# Antibody Fv design against a Sarcina mannose-1-phosphate guanylyltransferase

A glutamate, set in an acidic stretch of strand and loop near a short helix, marks this site on mannose-1-phosphate guanylyltransferase from an unclassified Sarcina. All structures and binding outcomes here are computed, with no affinity measurements behind them.

Target, possibly one domain of the protein: MNNKRDRQKQLKYIELKTGWNDNGPAWIGFVRESHSGRMVYFNNHAFIRHSGEYSNYIDVESQEEYWISGVKKNGEDRHWAGGGIITIDKKAVNLYLSITGMKELPKSRYRIESIKDVFPVERINGVLNGKNIASKKENI

Starting Fv: VH: EVQLQQSGAELVKPGASVKLSCTSSGFTSNGYSFQWVKQRPEEGLEWIGRINIEHRLTKYDPKFQGKATITVDTSSNTAYLQLNSLTSEDTALYYCTRILLIGGVIFEYWGQGTLVTVSA VL: DIQMTQSPASLSASVGETVTITCRASGNVNGFLSWFQQKQGKSPQLLVYSTSNRVDGVPSRFSGSGSGTQYSLKINSLQPEDFGTYYCQHGLRAPTTFGGGTKLEIK

A model of the two together, with the target as the first chain:
Amino acid sequence: MNNKRDRQKQLKYIELKTGWNDNGPAWIGFVRESHSGRMVYFNNHAFIRHSGEYSNYIDVESQEEYWISGVKKNGEDRHWAGGGIITIDKKAVNLYLSITGMKELPKSRYRIESIKDVFPVERINGVLNGKNIASKKENI
Amino acid sequence: EVQLQQSGAELVKPGASVKLSCTSSGFTSNGYSFQWVKQRPEEGLEWIGRINIEHRLTKYDPKFQGKATITVDTSSNTAYLQLNSLTSEDTALYYCTRILLIGGVIFEYWGQGTLVTVSA
Amino acid sequence: DIQMTQSPASLSASVGETVTITCRASGNVNGFLSWFQQKQGKSPQLLVYSTSNRVDGVPSRFSGSGSGTQYSLKINSLQPEDFGTYYCQHGLRAPTTFGGGTKLEIK
């Protein structure tokens, strides 16, 4: 079901865009995507794809802008002009080390936390697909 | 059940500053924002800005950059709006709002509004 | 930034009539559009969110529709309690601006 390739496709870098360069809170963890690919779910948040100058997703509940991408093999997921700790889900550490080739995570750049797999699909589907069209409720 | 209680009316002189408060009671959740809305007499609603309570991230309408400062005290569930360098254009009713999504149902809450009157 | 153009600015109608209020966004808001009702002397109240979802307790005579940049609120069979001012607001990204409002008055 979730072989290594499937898990690697689910592993994302998620950064809250604060407007203070690329120093916002950031995470590495496993996401769920909607069938259409328009929605990403992570850590009890739902994001919809959009075109922003520095962002490609918006949190549909807070309206905050995010950058969400696949993880980079060189471990430089945060933009070079930014800094700050990346919170990595404990479940993702071994896969991330394998992808990047690192022996261990530098404490200067990473914090390990257990991130609950809370993907609010039903909650958000009710918000986004509240039109009386049953097929839209199934996109998530 | 969720209520937003705003501070009382303000009568202030031009050039002064004022700080309005909005306290949320009842059920709350992470990840939502407090928002502030201005309504001048006989006019429409203007979105001022918001603060994300989880990260204290603020966003403002460009018209309010430098005029408004939004802060929050998460321990008391209180949001603040500070208005600087007041002029007669700032005479208005100021609302705070919150949006909560619980169990697939959206809830929106508005405070009662705080009247700010700028008069010499 | 996305600007909301709401029309008409005012509207006179009789009880029992059907009216439609429109909002046009300067950019695609992806269905993140809400409608509010404000009665004189009261705080605004959310009627419809995400284009067409009525808040619990809002009568079925209120219906929202639209997509992309074009959105409408339709009120069938107006009742006396429906008179007031209506606003749209997009919720896509900050600044989440309001339309200019539509004052609905009894004829």
């Amino acid at each position: 079901m979730n072989n290594k390739r499937d898990r690697q496709k689910q592993l994302k870098y998620i950064e809250l865009k604060t407007g203070w360069n690329d120093n916002g809170p950031a995470w590495i963890g496993f996401v769920r995507e909607s069938h259409s690919g328009r929605m990403v779910y992570f850590n009890n948040h739902a994001f919809i794809r959009h075109s922003g100058e520095y962002s490609n997703y918006i949190d549909v509940e807070s309206q905050e802008e995010y950058w969400i991408s696949g993880v980079k093999k060189n471990g430089e997921d945060r933009h070079w002009a930014g800094g700050g700790i990346i919170t990595i889900d404990k479940k993702a550490v071994n896969l991330y080390l394998s992808i990047t080739g690192m022996k261990e995570l530098p404490k200067s750049r990473y914090r390990i936390e257990s991130i609950k797999d809370v993907f609010p699909v039903e909650r958000i589907n009710g918000v986004l697909n509240g039109k009386n069209i049953a097929s839209k409720k199934e996109n998530i | 059940e969720v209520q937003l209680q705003q501070s009382g009316a303000e009568l202030v002189k031009p050039g002064a500053s004022v700080k309005l408060s909005c306290t949320s009671s009842g059920f709350t959740s992470n990840g939502y924002s407090f928002q502030w809305v201005k309504q001048r007499p006989e006019e429409g609603l203007e979105w001022i800005g918001r603060i994300n309570i989880e990260h204290r991230l603020t966003k403002y309408d460009p018209k309010f950059q430098g005029k408004a400062t939004i802060t929050v005290d998460t321990s008391s569930n209180t949001a603040y709006l500070q208005l600087n360098s007041l002029t007669s254009e700032d005479t208005a009713l100021y609302y705070c709002t919150r949006i909560l999504l619980i169990g697939g149902v959206i809830f929106e809450y508005w405070g009662q509004g705080t009247l700010v009157t700028v008069s010499a | 930034d996305i600007q909301m153009t709401q029309s008409p600015a005012s509207l006179s109608a009789s009880v029992g009539e059907t009216v439609t209020i429109t909002c046009r966004a300067s950019g695609n808001v992806n269905g993140f559009l809400s409608w509010f009702q404000q009665k004189q002397g009261k705080s605004p109240q959310l009627l419809v969110y995400s284009t067409s979802n009525r808040v619990d307790g809002v009568p079925s005579r209120f219906s929202g529709s639209g997509s992309g940049t074009q959105y409408s609120l339709k009120i069938n069979s107006l009742q006396p309690e429906d008179f007031g001012t209506y606003y749209c607001q997009h919720g896509l990204r900050a600044p989440t601006t309001f339309g200019g409002g539509t004052k609905l008055e009894i004829k």

H: and L: mark the binder's heavy and light chains, numbered sequentially; unprefixed residues are the target's. Each round mutates the best design so far, the incumbent, and only mutations that improve on it carry forward.

Round 1. In the H:S33T/L:G91D variant, the bond with the target is predicted to be weaker than in the incumbent. Beforehand, H:Ser33 in CDR-H1 grazes Ser62 and Glu64, and L:Gly91 in CDR-L3 grazes Gln63. The variant has no reliable pose. Added bulk or a negative charge near this acidic stretch could be responsible.

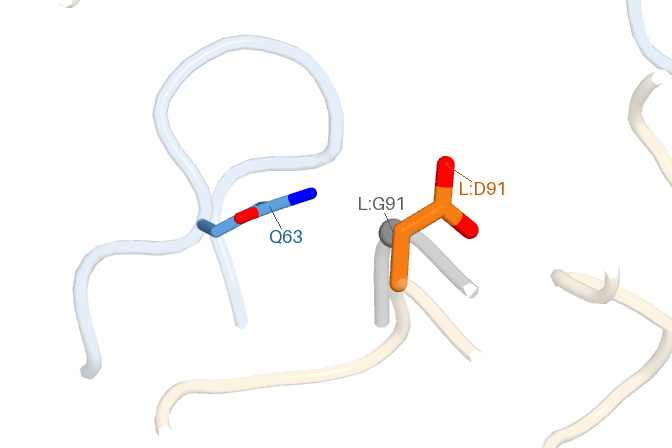
L:G91D beside Gln63, with the old side chain gray, the new one orange and target residues blue. Here and below, any dashes link polar atoms that lie close in one sampled model; some don't hold up in repeat predictions, and the text doesn't count them.

Round 2. If we introduce H:N52R/L:Y49V, the prediction is much looser binding. H:Asn52 in CDR-H2 rests against Glu64, and the framework residue L:Tyr49 brushes Val127; after mutation, the complex cannot be placed with confidence. Arginine complements Glu64 in charge but may be too long, though the lost tyrosine ring could also matter.

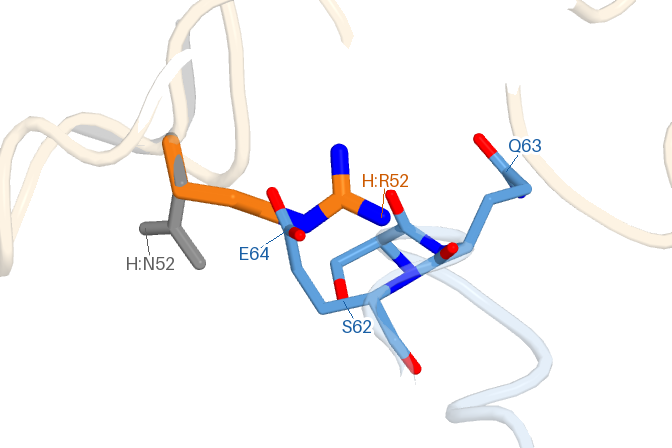
H:N52R laid onto the incumbent's pose, with Ser62, Gln63 and Glu64.

Round 3. For binding to the target, H:R50T is predicted to be very harmful. H:Arg50 in CDR-H2 forms a salt bridge with Glu64 and hydrogen-bonds to the backbone of Ser62 and Gln63. Threonine gives no dependable pose, probably because it has neither arginine's reach nor its charge.

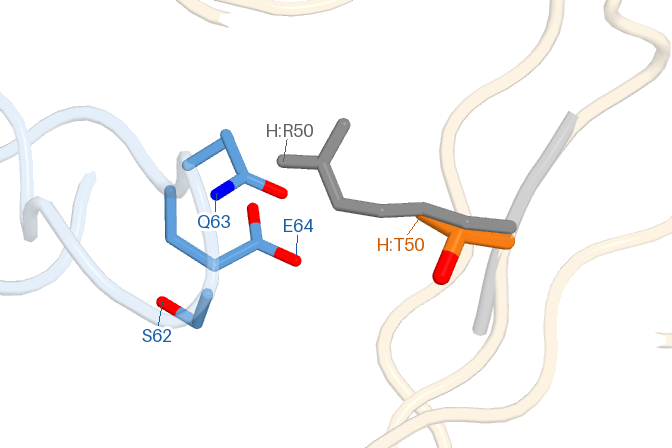
H:R50T laid onto the incumbent's pose, with Ser62, Gln63 and Glu64.

Round 4. Judged against the incumbent, H:L57K/H:L101A confers greatly diminished predicted binding. H:Leu57 in CDR-H2 lies against Leu16, Thr18 and Glu64, while H:Leu101 in CDR-H3 meets Glu61, Arg123 and Val127. No convincing pose survives. Lysine may fit poorly beside Leu16, or alanine may be too small to reach the helix.

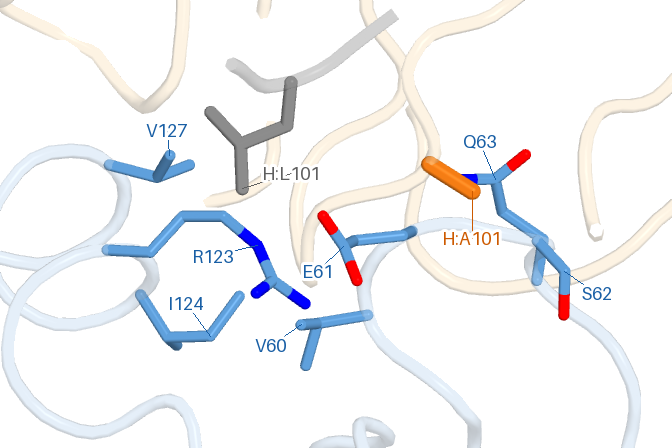
H:L101A laid onto the incumbent's pose, with nearby residues including Glu61, Arg123 and Val127.

Round 5. One would expect the H:R50D variant to bind far more weakly than the incumbent. The arginine's salt bridge and backbone hydrogen bonds give way to an uncertain pose. Aspartate would likely repel Glu64, but neutral threonine also fares badly, so losing the arginine seems explanation enough.

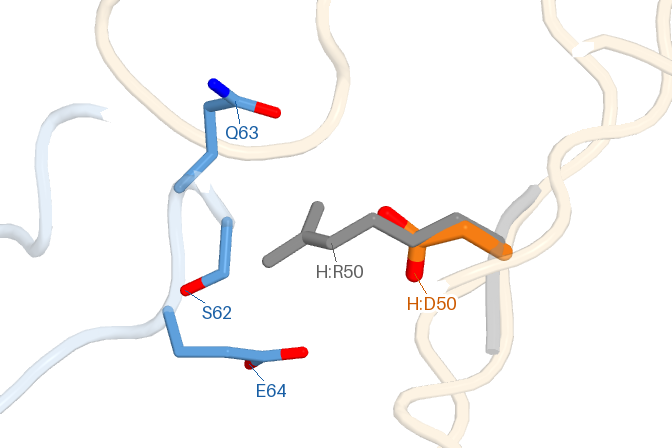
H:R50D laid onto the incumbent's pose, with Ser62, Gln63 and Glu64.

Round 6. In the H:I99R variant, the modelled bond with the target is much stronger, making it the new incumbent. H:Ile99 in CDR-H3 has no lasting target contact, and the arginine only skims Glu61 and Gln63. The pose shifts, however: H:Ile106 settles against Val127, L:Ser50 meets Leu128, and L:Asn53 hydrogen-bonds to the Leu128 backbone. Positive charge near the acidic stretch may favor this placement, which engages more of the helix.

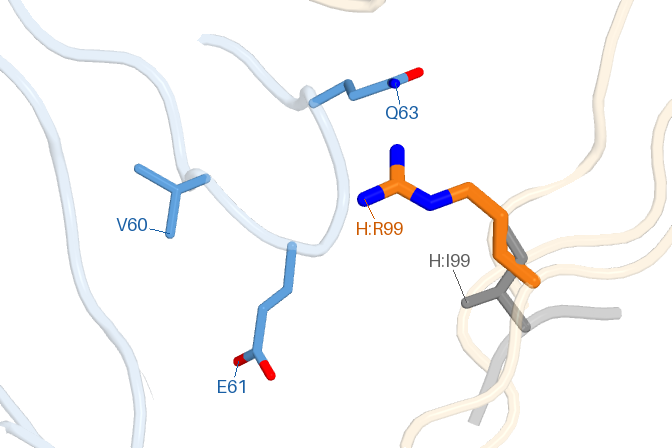
H:I99R with Val60, Glu61 and Gln63.

Round 7. With H:T28W/H:S29W introduced, we expect much looser binding. Neither CDR-H1 position holds a steady target contact before or after, yet L:Asn53 loses its hydrogen bond to Leu128. The contacts do little to explain so large a drop; the bulky rings may disturb the loop.

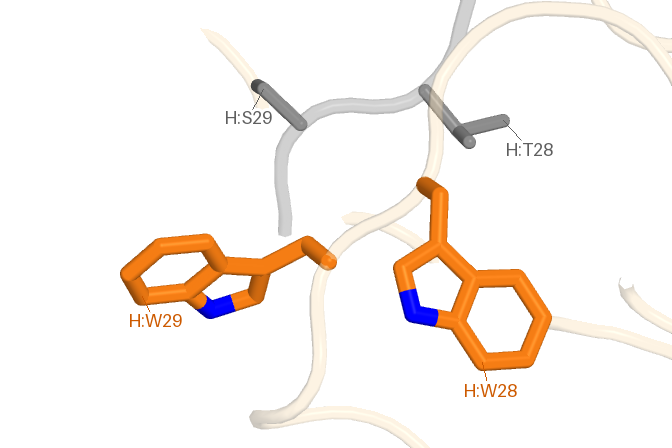
H:T28W/H:S29W with the old binder laid onto the new pose and no target residue close enough to draw.

Round 8. H:L101Y/L:L92P is predicted to be harmful to binding. H:Tyr101 keeps Glu61 and Val127 and hydrogen-bonds to the Val60 backbone, but gives up Arg123. In CDR-L3, L:Pro92 retains leucine's contact with Ile58 and adds Gln63. The pose moves, bringing H:Lys59 into a salt bridge with Glu65 and L:Phe32 against His50. Meanwhile L:Phe32 leaves Val60 and Leu128, and L:Ser50 loses its hydrogen bond to Val127. Those losses apparently outweigh the gains.

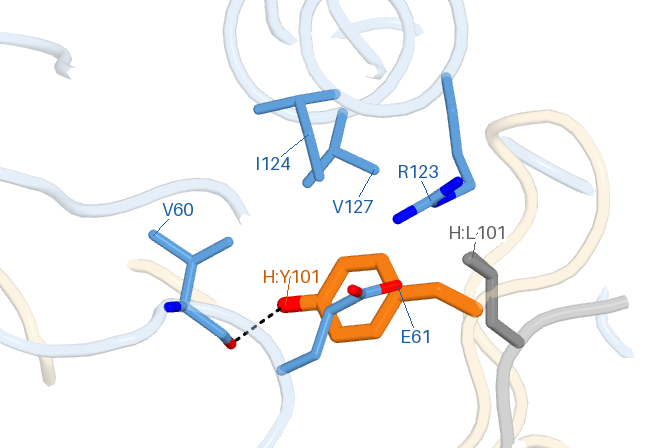
H:L101Y with nearby residues including Val60, Glu61, Arg123 and Val127.

Round 9. Judged against the incumbent, H:N52Y/H:I102V confers sharply diminished computed binding. H:Asn52 sits against Glu64, whereas H:Ile102 in CDR-H3 makes no persistent contact. The variant cannot be positioned reliably. Together with round 2, this suggests limited room at H:52, although neither round isolates that position.

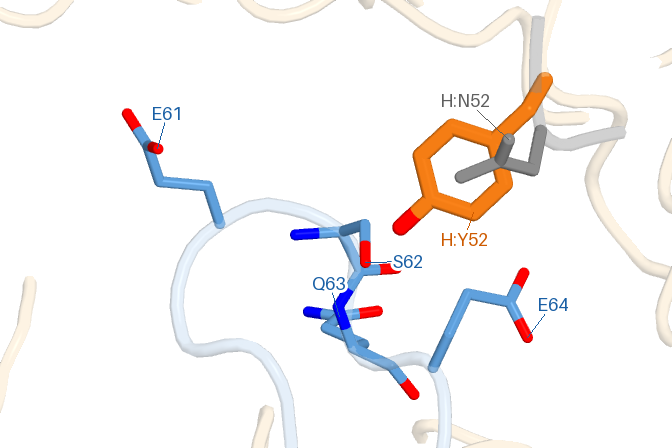
H:N52Y laid onto the incumbent's pose, with Glu61, Ser62, Gln63 and Glu64.

Round 10. One would expect H:S29T/L:N53S to bind more weakly than the incumbent. H:29 stays out of steady contact. L:Asn53 in CDR-L2 hydrogen-bonds to the backbone of Leu128 and Gly130 and touches Asn129 and Gly130. Serine keeps none of this, and L:Ser50 slips off Leu128. The shorter side chain probably cannot reach the end of the helix.

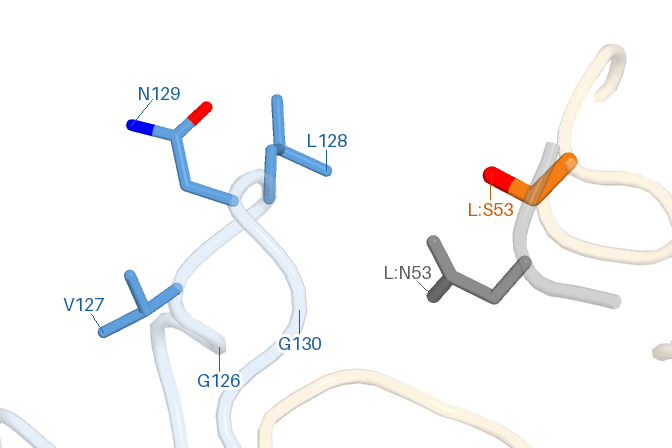
L:N53S with the stretch from Gly126 to Gly130.

Round 11. In the L:Y49L variant, the predicted bond is weaker than in the incumbent. Tyrosine lightly touches Gly126, Val127 and Gly130, while leucine grazes only Val127. The pose shifts, and L:Ser50 loses both its hydrogen bond to Val127 and its contact with Leu128. The ring may help hold CDR-L2 against the helix.

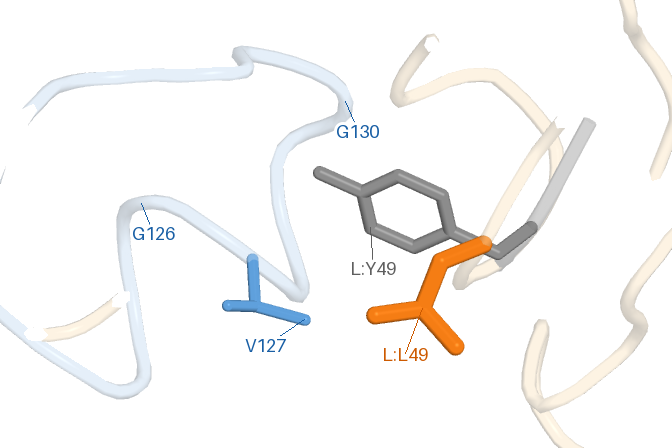
L:Y49L with Gly126, Val127 and Gly130.

Round 12. If we introduce H:L57I/L:F32R, the model shows much looser binding. H:Leu57 contacts Leu16, Thr18 and Glu64, and L:Phe32 in CDR-L1 covers Ile48, Val60 and Leu128. The variant yields no trustworthy pose. Placing a charge against that hydrophobic patch is the likelier cause, though isoleucine's different branching could contribute.

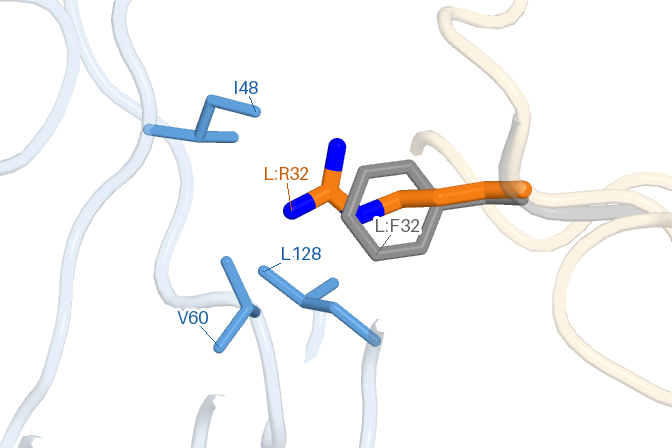
L:F32R laid onto the incumbent's pose, with Ile48, Val60 and Leu128.

Round 13. For predicted binding, H:Y32F/L:N30D is beneficial, and the variant becomes the incumbent. In CDR-H1, H:Phe32 packs against Glu61, which tyrosine only brushes. In CDR-L1, L:Asn30 grazes Arg38 and Arg49, whereas aspartate forms a salt bridge with Arg38 and a hydrogen bond to His50. The L:Asn28 backbone and L:Arg93 also gain hydrogen bonds to His50. Negative charge plausibly suits this basic corner, but the mutations' shares cannot be separated.

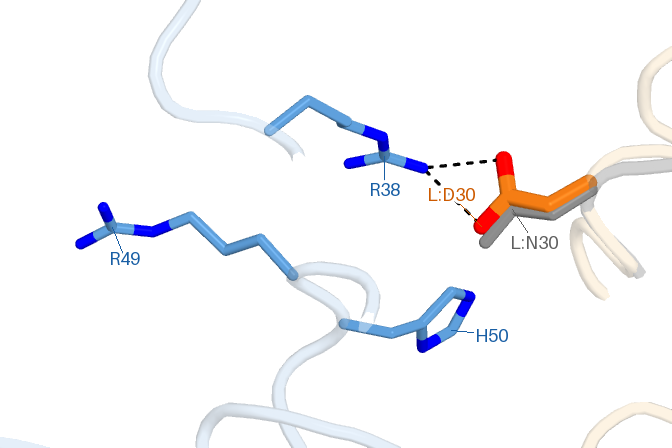
L:N30D with Arg38, Arg49 and His50.

Round 14. Against the incumbent, H:R50S/L:S50D confers greatly diminished modelled binding. H:Arg50 engages Gln63 and Glu64, while L:Ser50 in CDR-L2 hydrogen-bonds to the Val127 backbone and touches Leu128. No credible pose remains. Losing the arginine could suffice, as in rounds 3 and 5, so the aspartate's own effect is unknown.

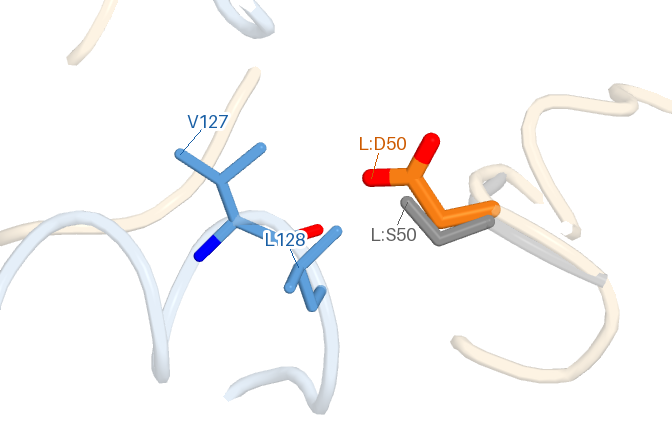
L:S50D laid onto the incumbent's pose, with Val127 and Leu128.

Round 15. One would expect the L:L92F variant to bind far more weakly than the incumbent. Like leucine, phenylalanine lies against His50 and Ile58. However, L:Asn28 and L:Asp30 lose their hydrogen bonds to His50, as does L:Arg93 to that residue's backbone. The larger ring probably crowds this polar network.

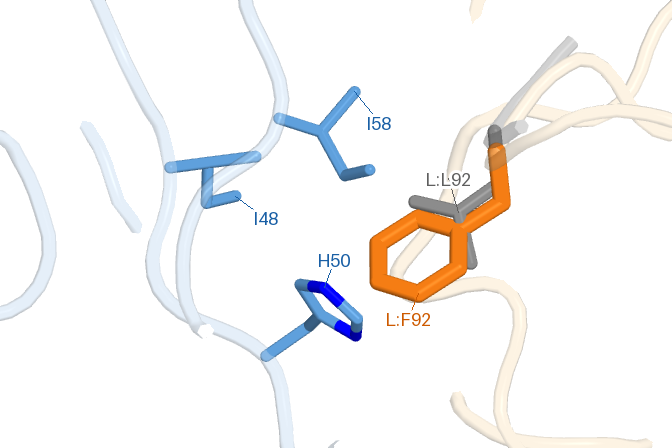
L:L92F with Ile48, His50 and Ile58.

Round 16. In the H:L57N/H:L101V variant, the computed bond is stronger than in the incumbent, and both mutations are kept. H:Asn57 gives up Leu16, retains Thr18 and Glu64, and adds a hydrogen bond to Glu64. Leucine at H:101 by now contacts only Arg123, whereas valine meets Val127 too. H:Phe32 gains Ser62, L:Asp30 packs against His50, and L:Tyr49 against Val127. H:Arg50 lets go of Gln63, and H:Lys59 loses a salt bridge with Glu64. The new hydrogen bond and closer fit at the helix may both help.

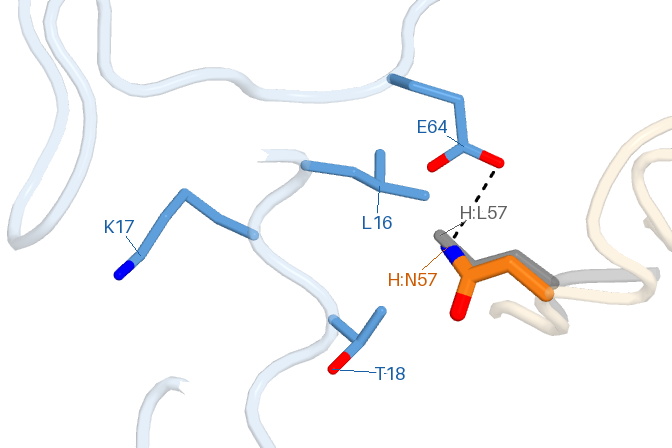
H:L57N with Leu16, Lys17, Thr18 and Glu64.

The best design overall carries H:Y32F/H:L57N/H:I99R/H:L101V/L:N30D. Its modelled interface is confident, and it is predicted to bind far better than the start.

Final Fv: VH: EVQLQQSGAELVKPGASVKLSCTSSGFTSNGFSFQWVKQRPEEGLEWIGRINIEHRNTKYDPKFQGKATITVDTSSNTAYLQLNSLTSEDTALYYCTRRLVIGGVIFEYWGQGTLVTVSA VL: DIQMTQSPASLSASVGETVTITCRASGNVDGFLSWFQQKQGKSPQLLVYSTSNRVDGVPSRFSGSGSGTQYSLKINSLQPEDFGTYYCQHGLRAPTTFGGGTKLEIK

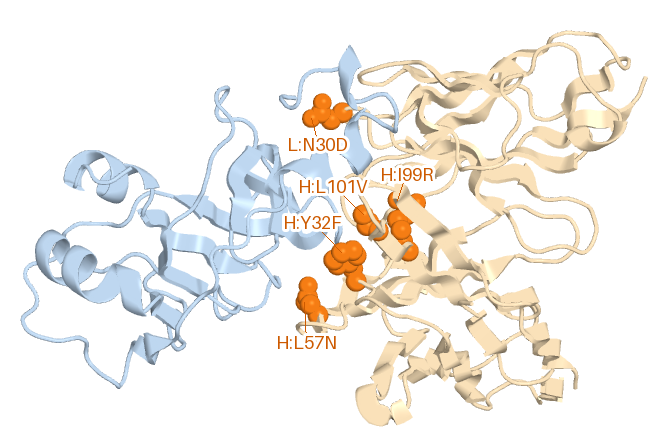
The final complex, with the target pale blue, the binder pale orange and side chains that differ from the start as orange spheres.

At the acidic stretch, the predictions favor arginine at H:50 paired with Glu64, flanked by compact hydrogen-bonding asparagines at H:52 and H:57. They also favor arginine at H:99, despite its scant direct contact. Around Val127 and Leu128, the preferred set is a modest hydrophobic side chain at H:101, tyrosine at L:49, and backbone-binding serine and asparagine at L:50 and L:53. Phenylalanine at L:32 suits the Ile48 and Val60 patch. Near Arg38 and His50, the favored design has aspartate at L:30 and leucine at L:92.

The clearest things to avoid are replacing H:Arg50, trading L:Tyr49 for leucine and putting phenylalanine at L:92. Paired mutations argue more tentatively against bulk at H:28, H:29 and H:52, charge at L:32 and a shorter side chain at L:53.